User: The target is a Streptomyces protein of peptidase inhibitor family I36.

Target sequence: MSVRTLRKAAATLTASLTLAGGAVVAGGGTANAATCYGGAAYFSGETNYYPSSGTYVTTSRCNDINIKVANLIVTPSRKVKVCFYKSNGALNYCQSNYTTTYGSWTVVATDVKDGTRFRFAFESKAWVQAYRAA

Starting binder: NKKIIKILKDLKANVEENIAIAERYLKNNPELVAAAKAGLGDGDGDEARQIRETKKLMEDLEQLKIMRIILEILIKILESQ

Model: All structures and binding outcomes here come from computation, not from experiments.

User: What does L57→P do in the binder's third helix?

Model: L57 rests against the target's Y42 and Y131. The change is predicted to impair binding, so the starting design remains the parent on which candidates are built. No reliable binding pose emerges, probably because proline lacks a backbone NH and distorts the helix where it meets these tyrosines.

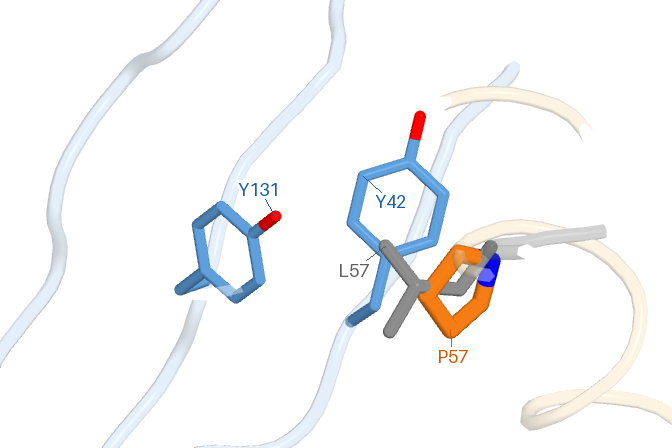
L57→P is laid onto the parent's pose, with the old side chain gray, the new one orange, and target Y42 and Y131 blue. In every panel, a dashed line is a polar contact in that particular model; only those that persist from model to model count as bonds in the text.

User: What about N18→F in the first helix?

Model: N18 only grazes the target's K68, A70 and Y131. This candidate underperforms in silico and is set aside. It cannot be placed on the target with confidence, which suggests too little room for a phenyl ring, or a need for a polar group beside the lysine.

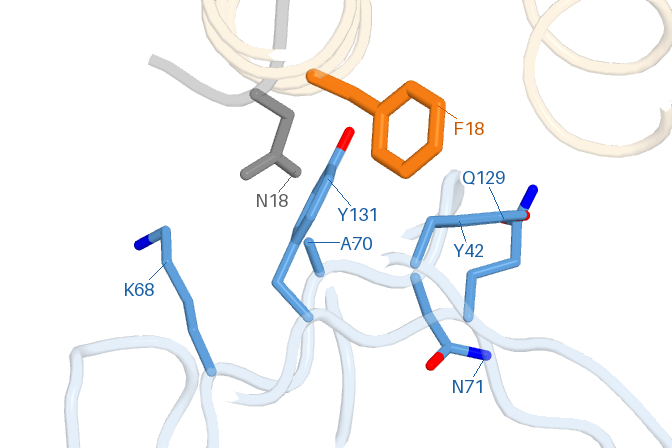
N18→F is shown among target residues including K68, A70 and Y131.

User: How does K56→A fare?

Model: K56, in the third helix, makes faint contact with the target's Y42 and S44. Alanine is predicted to improve binding, and this candidate becomes the parent. A56 touches the same residues just as lightly, but the binder shifts. Its N14 gains a hydrogen bond to target K68, and its N18 gains packing and a backbone hydrogen bond with target Y131, while its N29 loses a bond to target R7. Removing a long, little-used side chain may let the helices settle better.

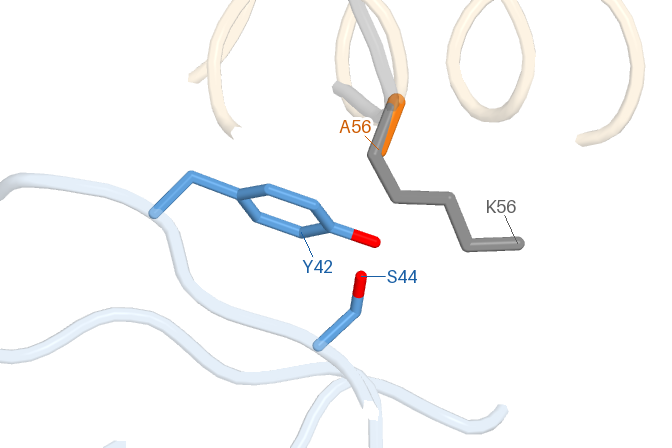
K56→A is shown near target Y42 and S44, with the old binder laid onto the new pose.

User: And E17→Q together with N18→D?

Model: Binder E17 lies against target K68 and forms a salt bridge with it, while binder N18 hydrogen-bonds to that lysine and to target Y131. The pair is predicted to impair binding severely, so the parent stands. No dependable pose is found. Moving the negative charge along by one residue may upset the bonding around K68, though this candidate cannot separate the two changes.

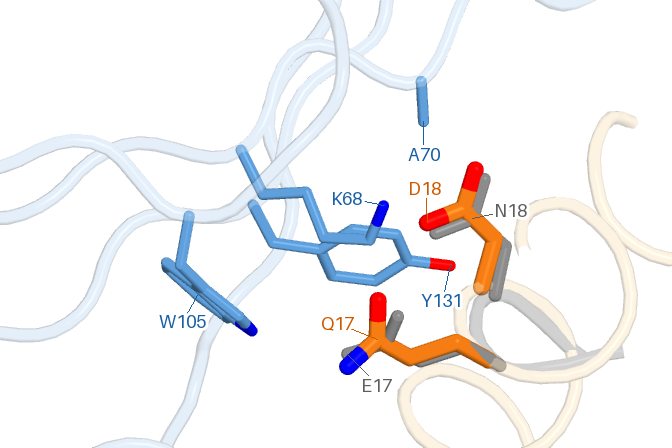
E17→Q and N18→D are laid onto the parent's pose beside target K68, A70, W105 and Y131.

User: What happens with L57→I?

Model: The leucine still sits against target Y42 and Y131. Its isomer underperforms by a wide margin in silico and is dropped. The binder has no convincing placement. Isoleucine is similarly hydrophobic but branches right next to the backbone, so its shape may suit neither the helix nor the space by the rings.

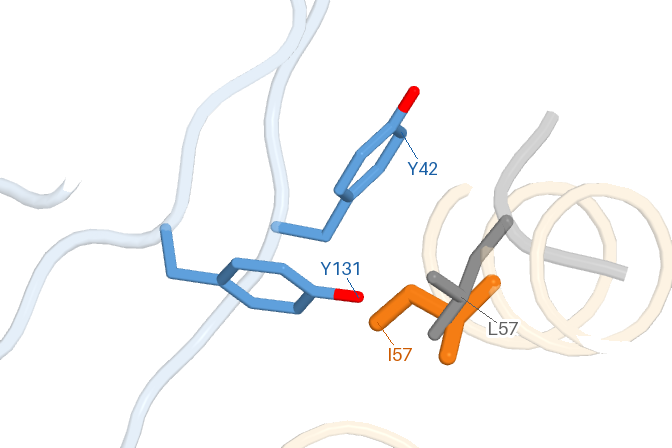
L57→I is shown with target Y42 and Y131.

User: How about E17→Y?

Model: E17 supplies packing and an opposite charge to target K68. Tyrosine is predicted to impair binding greatly, leaving the parent in place. With no trustworthy pose, the reason is an inference: a bulky, neutral ring probably partners the lysine less well than a flexible acid.

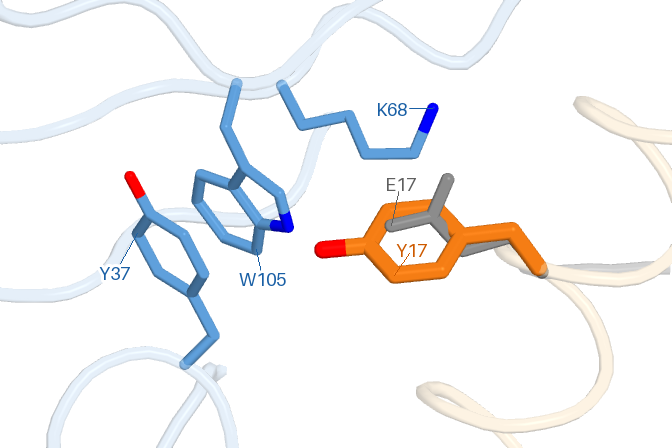
E17→Y is laid onto the parent's pose near target Y37, K68 and W105.

User: What comes of combining L57→N and M67→Q?

Model: Both are in the third helix, where L57 meets target Y42 and Y131, and M67 meets target L72 and I73. The candidate outperforms the parent in silico, and both changes are carried forward. N57 keeps the contact with Y42, while Q67 only brushes L72 and I73. In the shifted pose, binder A56 and D60 also lean on Y42, although D60 loses its hydrogen bond there and binder N18 loses its backbone bond with Y131. Closer seating around Y42 may explain the gain, but neither change can be credited alone.

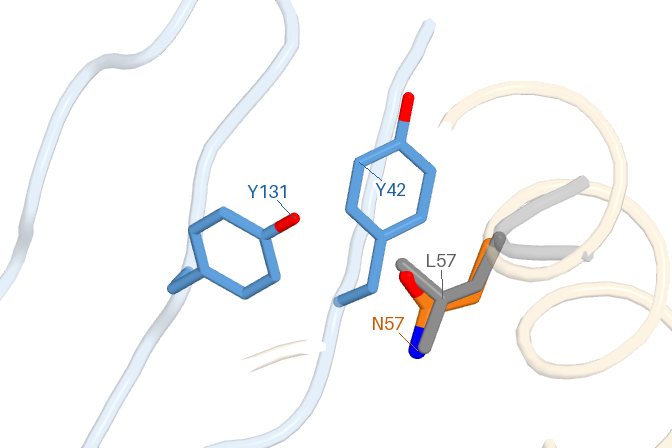
L57→N is shown by target Y42 and Y131, with the old binder laid onto the new pose.

User: What does N57→F do from there?

Model: N57 lies against target Y42. In silico, phenylalanine underperforms heavily, so asparagine stays. No clear pose is predicted. Taken with proline and isoleucine, this suggests that the position suits a moderately sized side chain that branches away from the backbone, as leucine and asparagine do.

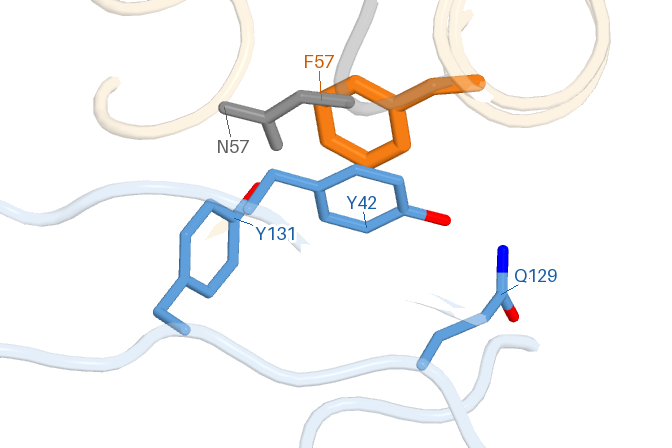
N57→F is shown with target Y42, Q129 and Y131.

User: And I21→A in the first helix?

Model: I21 nestles against the target's K68, W105 and Y131. The change is predicted to impair binding sharply and is not kept. A21 reaches only Y131, and the binder moves so that its N14 and N18 lose their hydrogen bonds to K68 and its E17 loses its packing there. New bonds from binder N57 and D60 to target Y131 and Y42, respectively, do not compensate. Isoleucine's bulk likely holds the first helix in position.

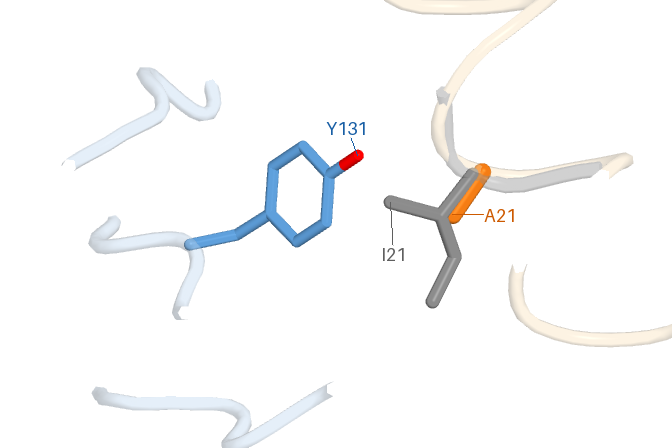
I21→A is shown beside target Y131, with the old binder laid onto the new pose.

User: What about N18→D by itself?

Model: N18 hydrogen-bonds to target K68 and rests on target Y131. Aspartate underperforms markedly in silico, and the parent is retained. The binder finds no reliable pose, even though an acid might seem to suit the lysine. The site may need the amide's hydrogen-bond donor, or may penalize a partly buried charge.

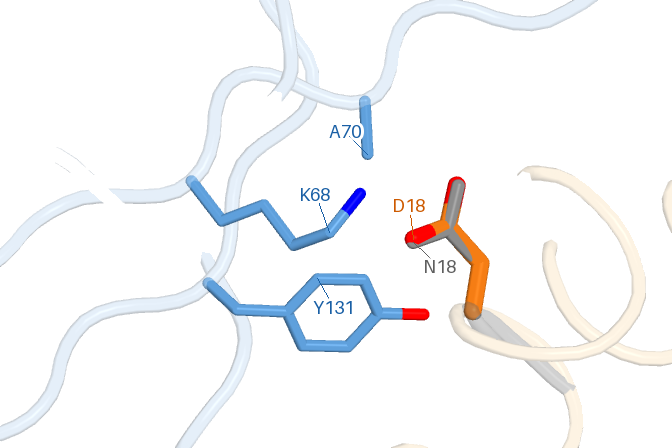
N18→D is laid onto the parent's pose with target K68, A70 and Y131.

User: How do N14→H and Q67→W fare together?

Model: N14 hydrogen-bonds to target K68, and Q67 skims target L72 and I73. Together they are predicted to impair binding strongly, so neither change is adopted. H14 bonds to target T75 instead, and W67 lies on I73. The shifted binder gains polar contacts, including a salt bridge from its E17 to K68, but its N18, I21 and R24 lose packing on target Y131, W105 and G38, respectively. Either new ring, or both, may draw the first helix out of its seat.

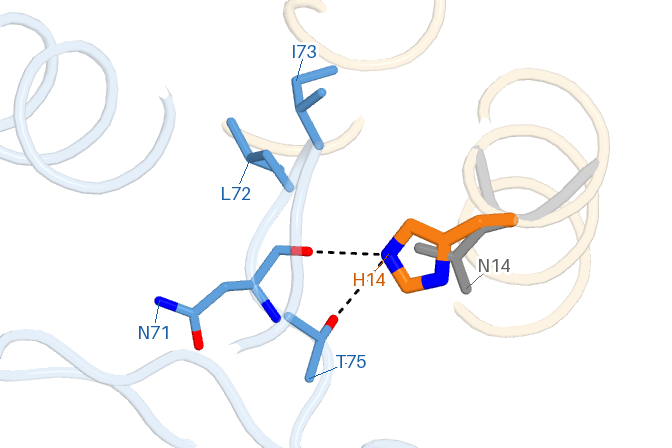
N14→H is shown near target N71, L72, I73 and T75, with the old binder laid onto the new pose.

User: What is the effect of L64→F?

Model: L64, in the third helix, contacts L72 in a target loop. This candidate far outperforms the parent in silico and replaces it. F64 lies against target A70 and Y131 instead. As the pose adjusts, binder N18 gains packing on A70 and recovers its backbone hydrogen bond with Y131, and binder D60 bonds to target Y42 again, while binder Q63 leaves L72. The ring probably fills space that leucine cannot reach, helping the nearby polar groups line up.

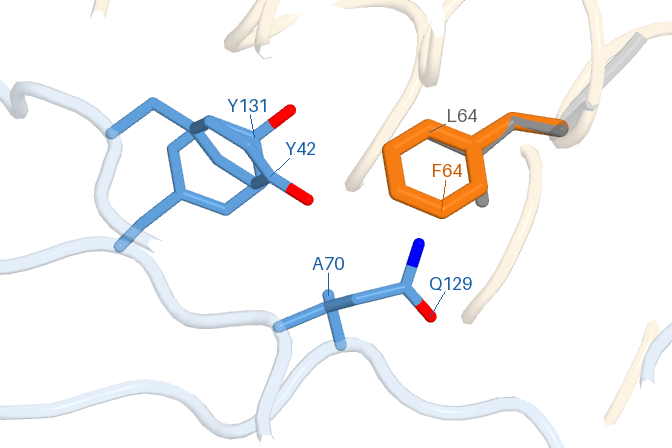
L64→F is shown with target Y42, A70, Q129 and Y131, with the old binder laid onto the new pose.

User: And Y25→I?

Model: Y25, in the first helix, sits on target A41. Predicted binding is essentially unchanged, so the parent keeps its tyrosine. I25 contacts target A40, A41 and Y131, and binder R24 gains a hydrogen bond to the backbone of target Y37, but binder F64 loses its packing on Y131. These gains and losses may cancel.

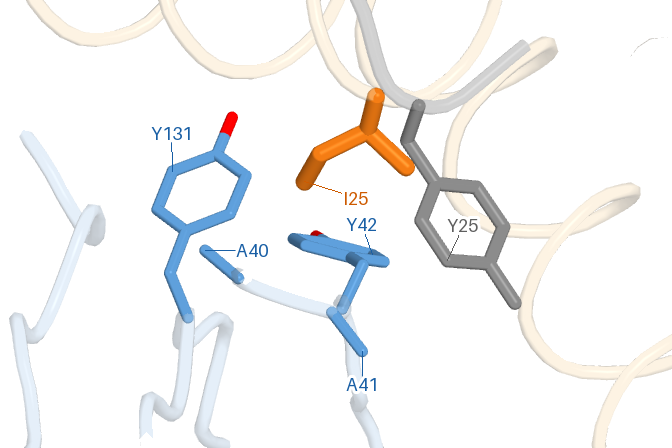
Y25→I is shown beside target A40, A41, Y42 and Y131.

User: What about L11→F with A22→Y?

Model: Both are first-helix residues with marginal contacts, L11 to target L72 and A22 to target Y131. The candidate underperforms badly in silico and is discarded. It yields no credible pose. A light contact need not mean spare room, and tyrosine may crowd Y131, though the phenylalanine could also be responsible.

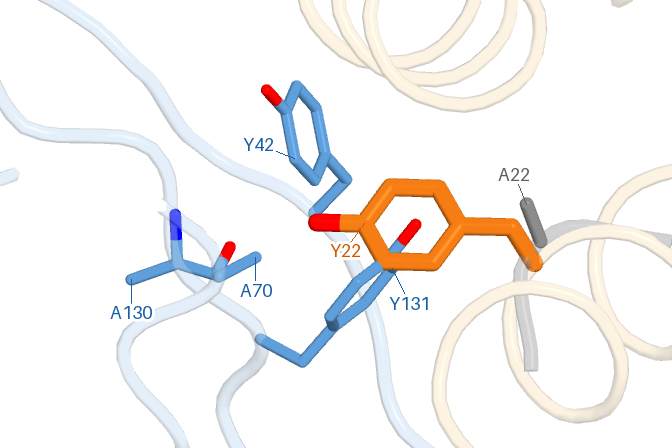
A22→Y is laid onto the parent's pose near target Y42, A70, A130 and Y131.

User: And A22→L with R24→T?

Model: A22 just reaches target Y131, and R24 rests on G38 in a target helix. These changes are predicted to impair binding severely, and the parent holds. The binder's placement is uncertain. Both candidates that enlarge A22 fare poorly, which fits crowding, but neither isolates that position, and threonine may be too short to reach G38.

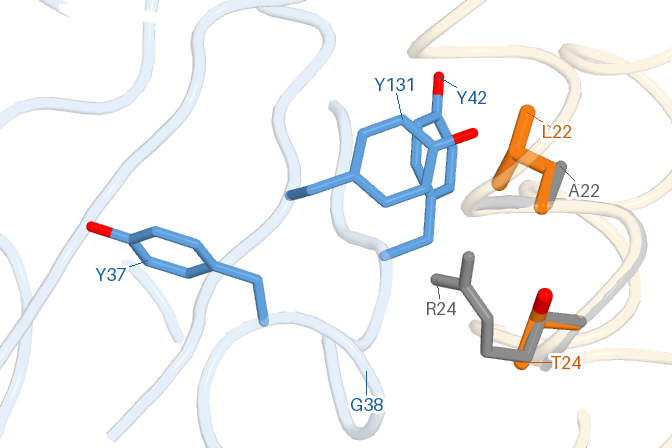
A22→L and R24→T are laid onto the parent's pose with target Y37, G38, Y42 and Y131.

User: What does L8→F do?

Model: L8, in the first helix, has no persistent contact with the target. The candidate performs about the same as the parent in silico and is not carried forward. The pose shifts, but F8 also stays clear of the target, which likely explains the neutral result.

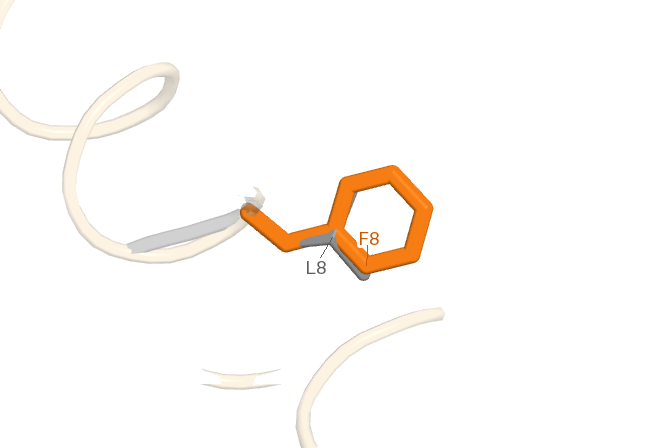
L8→F is shown with the old binder laid onto the new pose and no target residue near enough to draw.

User: Which design is best overall?

Model: It is the candidate carrying K56→A, L57→N, L64→F and M67→Q. It far outperforms the starting design in silico, and its interface is predicted with confidence.

Its sequence: NKKIIKILKDLKANVEENIAIAERYLKNNPELVAAAKAGLGDGDGDEARQIRETKANMEDLEQFKIQRIILEILIKILESQ

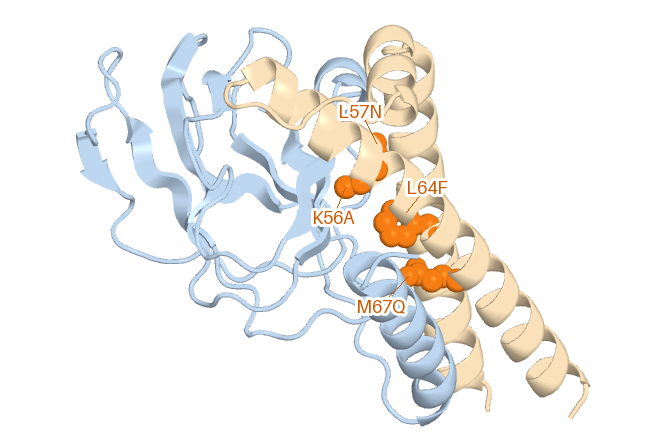
The whole complex shows the target in pale blue and the binder in pale orange, with side chains that differ from the start as orange spheres.

User: What does this target want from a binder?

Model: The predictions favor two helices fitted closely over the target's strand residues Y42, K68 and Y131. On the binder's first helix, they favor a substantial hydrophobic side chain at I21, a neutral amide at N18 and glutamate at E17, with N14 adding a hydrogen bond to target K68.

On the binder's third helix, they favor a small residue at A56, a compact one at N57 and an aromatic ring at F64 against target A70 and Y131. Binder D60 hydrogen-bonds to target Y42 and Q129, binder E53 pairs with target R132, and binder R49 rests on target P51 and Y56, although no candidate tests these three positions.

The predictions argue against shrinking binder position 21, placing a ring or an acid at 18, placing tyrosine at 17, or using proline, isoleucine or phenylalanine at 57. Added bulk at 22 also looks unfavorable, though the evidence comes only from paired changes.